Varying a minibinder against a Neptunomonas DUF4426 domain-containing protein

The surface that the binder covered on its target, a DUF4426 domain-containing protein from Neptunomonas, was formed by several strands, a helical stretch and nearby loops. It offered a mixture of hydrophobic, polar and charged side chains. The 63-residue minibinder lay against it mainly through its third helix.

Target sequence: MKLLRTLFLLLLTTQVAVAEQSIETERYVIHYNAFNSSLVAPEVAQKHQLQRSRYTAMLNVAVFEKQDDGTQQAVSAMLSGEVANLMQQTQKVTFTPIKEDKALYYIGSFRFGNEEVMHLVINVQPDPNQPATIIRFDQKFYTE

Starting binder sequence: SKFLERTEKKDPEKAKIYRKIFKETREEVERKIEEKGANDDQRSTYYLIGFIKAMSIIKKLEQ

Every structure described here, and every gain, loss or neutral effect, was computed rather than measured. Each variant was made from the running best and compared with it, beginning with the starting binder.

The first variant changed binder leucine 48 to proline. From the third helix, the leucine had rested against target Val44, His48, Leu50 and Ile98. Predicted affinity showed a large decline from the running best. The variant could not be placed reliably on the target. Proline lacks a backbone amide hydrogen and fits poorly within a helix, so it probably distorted the binding helix as well as removing leucine's hydrophobic bulk.

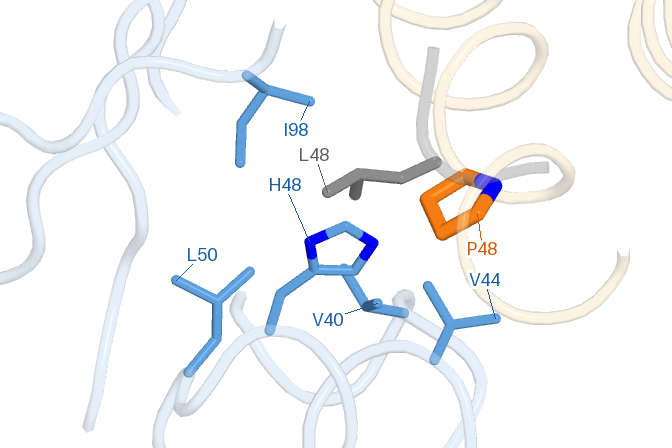
Leucine 48 to proline, overlaid on the earlier pose, with the old side chain gray, the new one orange and target Val40, Val44, His48, Leu50 and Ile98 blue. Only one of the repeated predictions is pictured each time, with dashes for its possible hydrogen bonds; the discussion ignores those that don't recur across predictions.

The next variant combined aspartate 40 to glutamine with serine 44 to tryptophan. Binder Asp40 had only grazed target Lys47, while Ser44 had leaned on that lysine and hydrogen-bonded to target His48. The pair was predicted to hinder binding severely. No dependable complex emerged. Tryptophan may have been too large for the serine's space, although neither mutation was tested alone.

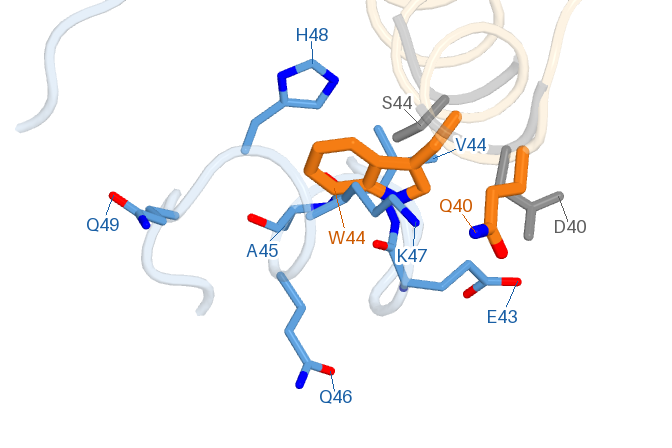
Aspartate 40 to glutamine and serine 44 to tryptophan, overlaid on the earlier pose beside target Glu43 through Gln49.

Binder aspartate 40, at the edge of target Lys47's reach, was then changed to glutamate. In the model, the binder appeared to bind about as tightly as before, and the mutation was not kept. The longer side chain formed a salt bridge with Lys47. Such bridges can add little, and the cost of shedding water and ordering flexible side chains may have offset this one.

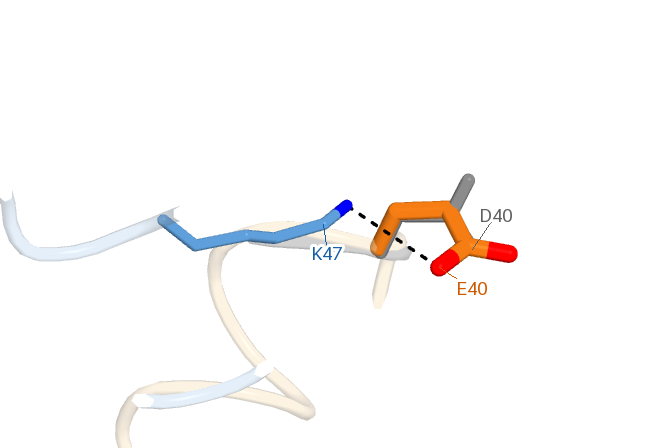
Aspartate 40 to glutamate, shown with target Lys47.

Serine 1 to methionine was paired with leucine 48 to threonine. Binder Ser1 had brushed target Leu39, and Leu48 had sat among target Val44, His48, Leu50 and Ile98. As modeled, the pair appeared to impair binding greatly, leaving no trustworthy bound arrangement. Threonine is shorter and more polar than leucine, which made it a plausible cause, but its effect could not be separated from the methionine's.

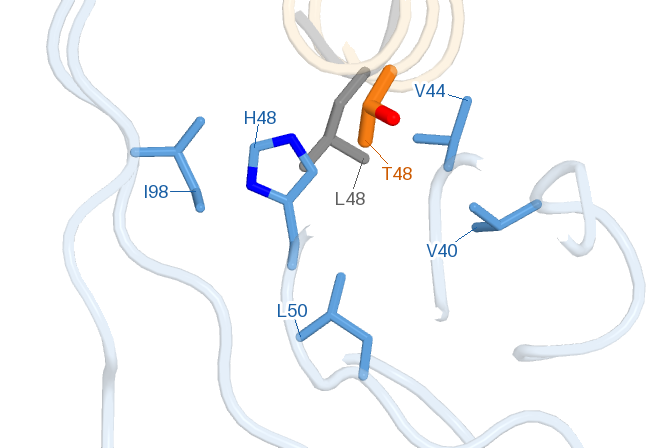
Leucine 48 to threonine, overlaid on the earlier pose among target Val40, Val44, His48, Leu50 and Ile98.

In the binder's first helix, phenylalanine 3 to asparagine replaced a ring that had touched target Leu39. The computed result was a decline from the running best. The binder's placement became uncertain. A small polar amide may have been a poor substitute for the ring's hydrophobic packing, whether against the target or within the binder.

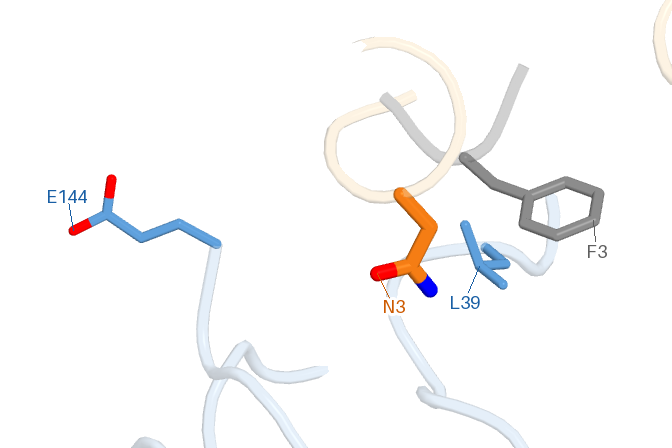
Phenylalanine 3 to asparagine, shown with target Leu39 and Glu144.

In the second helix, lysine 36 to asparagine altered a residue that had formed a salt bridge with target Asp101. This mutation was predicted to hinder binding greatly, and the model settled on no reliable complex. Asparagine has neither lysine's charge nor its reach, so lost attraction to this acidic part of the target was a possible explanation.

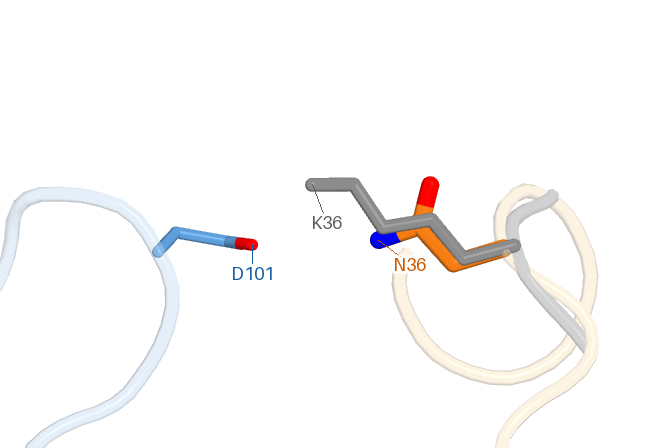
Lysine 36 to asparagine, overlaid on the earlier pose near target Asp101.

Back on the third helix came phenylalanine 51 to tyrosine. The phenylalanine had nestled against target Phe35, Leu39 and Val40. With tyrosine, the modeled binder appeared to bind far less tightly. Its position on the target could not be established. Tyrosine adds only a hydroxyl, which suggested that this hydrophobic patch lacked either the room or a hydrogen-bond partner for it.

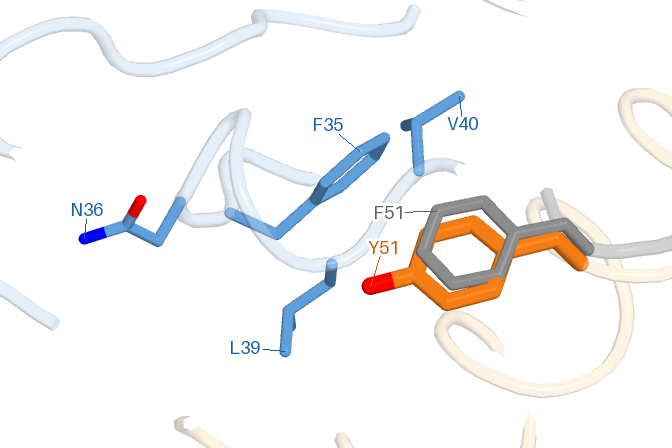
Phenylalanine 51 to tyrosine, overlaid on the earlier pose beside target Phe35, Asn36, Leu39 and Val40.

Phenylalanine 51 to isoleucine replaced the same binder ring, beside target Phe35, Leu39 and Val40. As modeled, it appeared to enhance binding greatly, and this variant became the running best. Ile51 still met Phe35 and Leu39, while binder Leu48 now reached target Val40 and binder Ile52 reached target Phe35. The smaller hydrophobic side chain probably let its neighbors settle more closely. That apparently outweighed several costs: binder Phe3 and Thr45 lost their packing against target Leu39 and His48 respectively, binder Tyr46 lost its hydrogen bond to target Asp101, and binder Lys2 approached the similarly charged target Arg54.

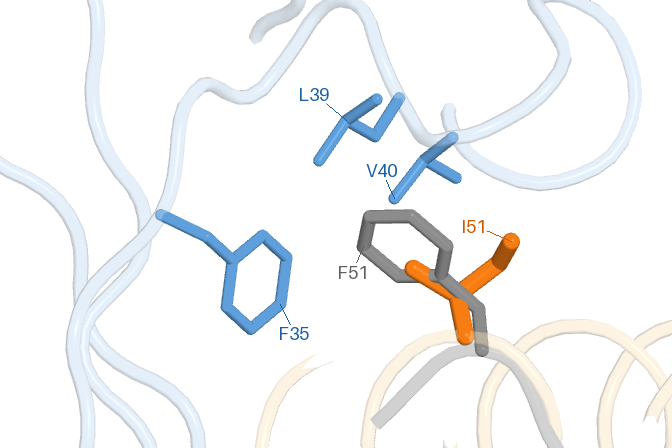
Phenylalanine 51 to isoleucine, with the old binder overlaid on the new pose beside target Phe35, Leu39 and Val40.

With Ile51 carried forward, binder lysine 60, which had made no consistent target contact, was changed to alanine. Predicted affinity showed no real departure from the running best, so the lysine stayed. Ala60 just brushed target Glu20, and binder Ile49 lost its packing against target Ile98 and Glu100. The lysine seemed to have contributed little to the interface.

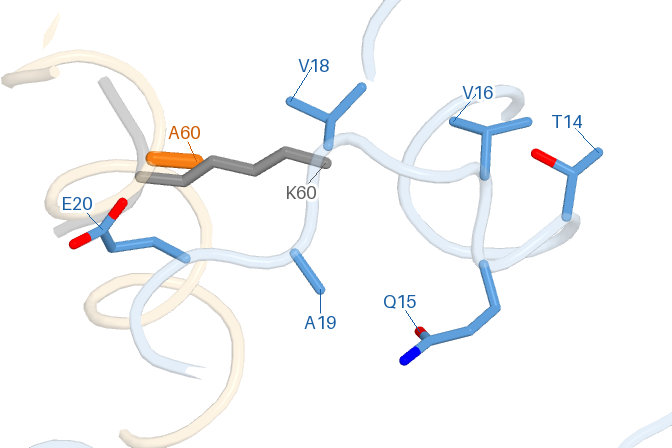
Lysine 60 to alanine, shown with target residues including Val18, Ala19 and Glu20.

Another variant joined leucine 48 to threonine with methionine 55 to lysine. In the running best, Leu48 touched target Val40, His48, Leu50 and Ile98, and Met55 lay against target Phe35 and Leu39. Together the mutations were predicted to hinder binding severely. No credible binding geometry was found. Both put polar groups against largely hydrophobic surface, so either or both could have been responsible.

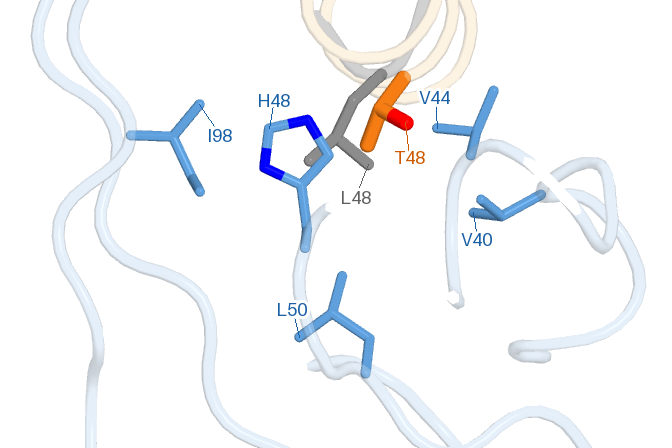
Leucine 48 to threonine, overlaid on the earlier pose with target Val40, Val44, His48, Leu50 and Ile98.

Lysine 2 to aspartate reversed the charge of a binder residue that had touched target Glu144 and lain near target Arg54. The binder appeared to bind about as tightly in the prediction, and the running best stood. Asp2 still touched Glu144, while binder Phe3 regained target Leu39 but lost a backbone hydrogen bond to Glu144. Relieving repulsion from the arginine may simply have introduced repulsion from the glutamate.

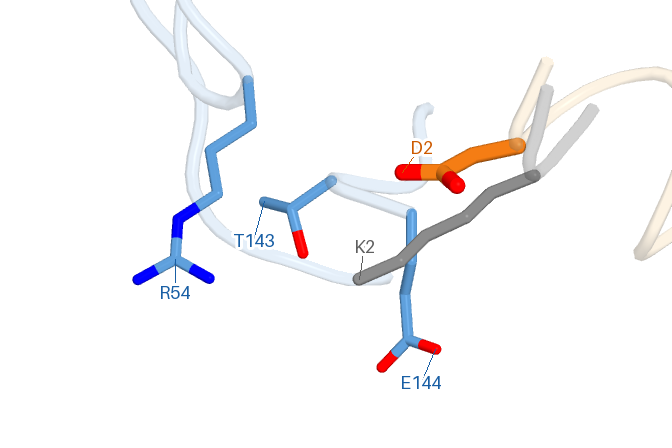
Lysine 2 to aspartate, shown with target Arg54, Thr143 and Glu144.

Leucine 48 to alanine returned to the binder side chain lying among target Val40, His48, Leu50 and Ile98. Modeled alone, it appeared to impair binding greatly, and the binder could not be positioned with any assurance. Alanine suits helices well, so this result pointed more directly than the proline variant to a need for leucine's hydrophobic bulk.

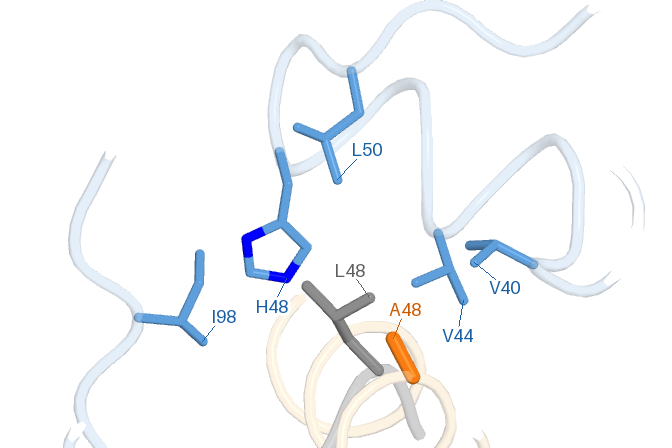
Leucine 48 to alanine, overlaid on the earlier pose among target Val40, Val44, His48, Leu50 and Ile98.

Binder tyrosine 46, which had rested against target Glu100, was changed to lysine. Computed affinity showed an improvement over the running best, and Lys46 was carried forward with Ile51. The lysine formed a salt bridge with Glu100, and its positive charge probably suited this acidic spot better than an aromatic ring. Elsewhere, binder Lys2 was no longer close to target Arg54, and target Glu144 lost both a backbone hydrogen bond with binder Phe3 and a salt bridge with binder Arg6.

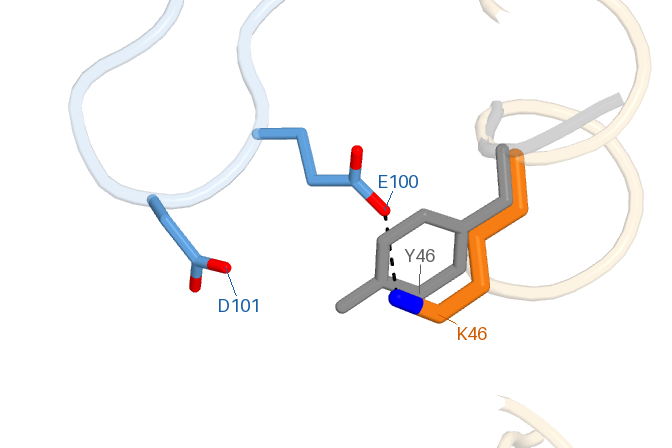
Tyrosine 46 to lysine, shown with target Glu100 and Asp101.

Lysine 59 to asparagine changed a binder residue that had leaned on target Gln21. It was predicted to be roughly binding-neutral and was not kept. Asn59 hydrogen-bonded to the backbone of target Ala34, and binder Thr45 gained a backbone hydrogen bond with target His48. These gains may only have balanced the lost contact with Gln21.

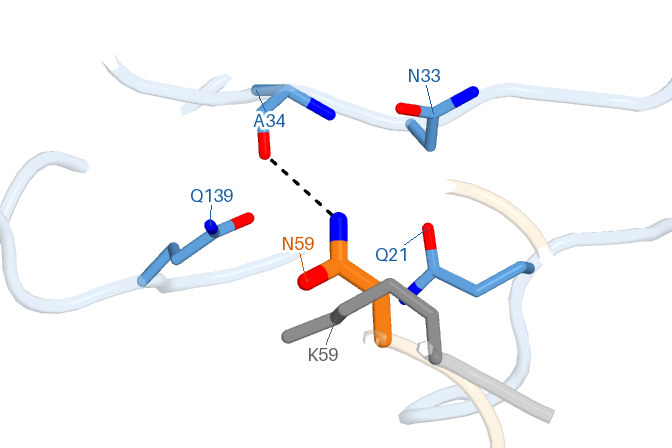
Lysine 59 to asparagine, shown with target Gln21, Asn33, Ala34 and Gln139.

Lysine 53 to serine shortened a binder side chain that had made glancing contact with target Tyr105. With serine, the modeled binder appeared to bind less tightly. The faint contact persisted, and binder Thr45 even gained a hydrogen bond to target His48 and packing against target Glu100. The contacts did not explain the decline, though serine's weaker preference for helices may have mattered.

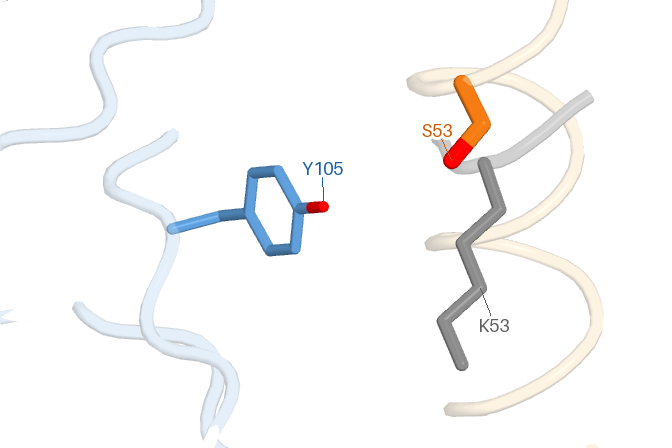
Lysine 53 to serine, shown with target Tyr105.

Lysine 59 to asparagine and lysine 60 to alanine were then made together. Binder Lys59 had touched target Gln21, while Lys60 had no regular partner on the target. As modeled, the pair appeared to enhance binding, and it became the running best. Asn59 hydrogen-bonded to target Asn33 as well as the backbone of Ala34, and Ala60 skimmed target Val18, Ala19 and Glu20. Binder Ser56 now met target Glu20, binder Leu61 met target Val18, and binder Thr45 gained a backbone hydrogen bond with target His48. Each mutation had been neutral alone, although Ala60 was tested before Lys46 was present. Shortening both lysines may have let the helix end and the target loop draw together.

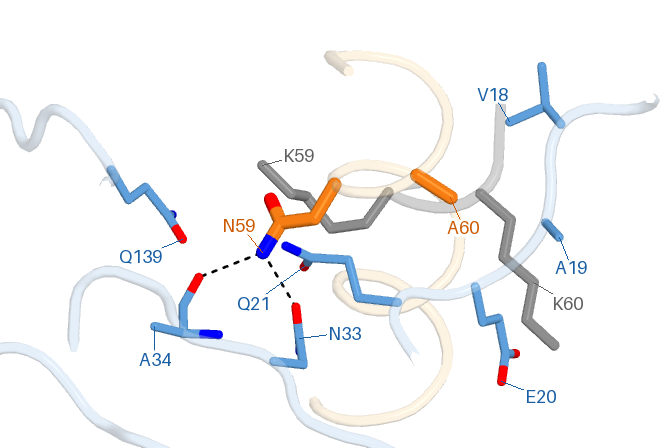
Lysine 59 to asparagine and lysine 60 to alanine, shown with target Val18 through Gln21, Asn33, Ala34 and Gln139.

The best design overall therefore carried phenylalanine 51 to isoleucine, tyrosine 46 to lysine, lysine 59 to asparagine and lysine 60 to alanine. Its predicted binding was far better than the starting binder's, and its interface was modeled with confidence.

Final binder sequence: SKFLERTEKKDPEKAKIYRKIFKETREEVERKIEEKGANDDQRSTKYLIGIIKAMSIINALEQ

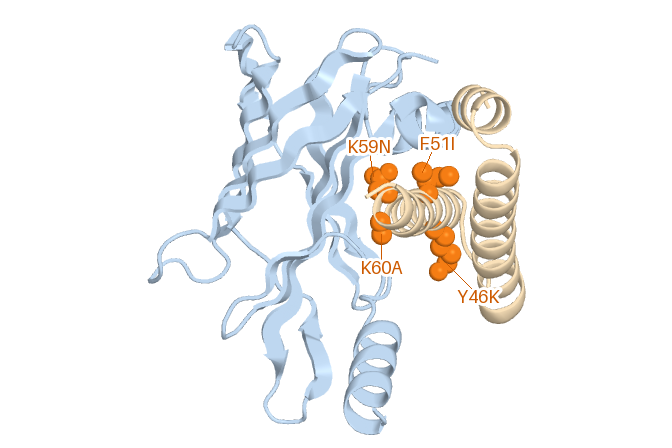
The whole final complex, with the target pale blue, the binder pale orange and the side chains that differ from the start as orange spheres.

Against this target, the predictions favored a hydrophobic face on the binder's third helix. Leu48 supplied bulk against target Val40, His48, Leu50 and Ile98. Position 51 did best with isoleucine, which shared target Phe35 and Leu39 with binder Met55. Binder Ile49 and Ile52, never varied, extended this face to target Tyr105.

Around that face, the predictions favored lysine at binder position 46, opposite target Glu100, and asparagine at 59 together with alanine at 60, near target Asn33, Ala34 and the Val18 loop. They also favored retaining binder Phe3, Lys36 and Lys53, although none was a firm contact in the final complex. They disfavored proline or alanine at 48, tyrosine at 51, and the double mutants containing Thr48 or Trp44. An added salt bridge was not always enough: the largest predicted gain came from adjusting the shape of the hydrophobic face while keeping it nonpolar.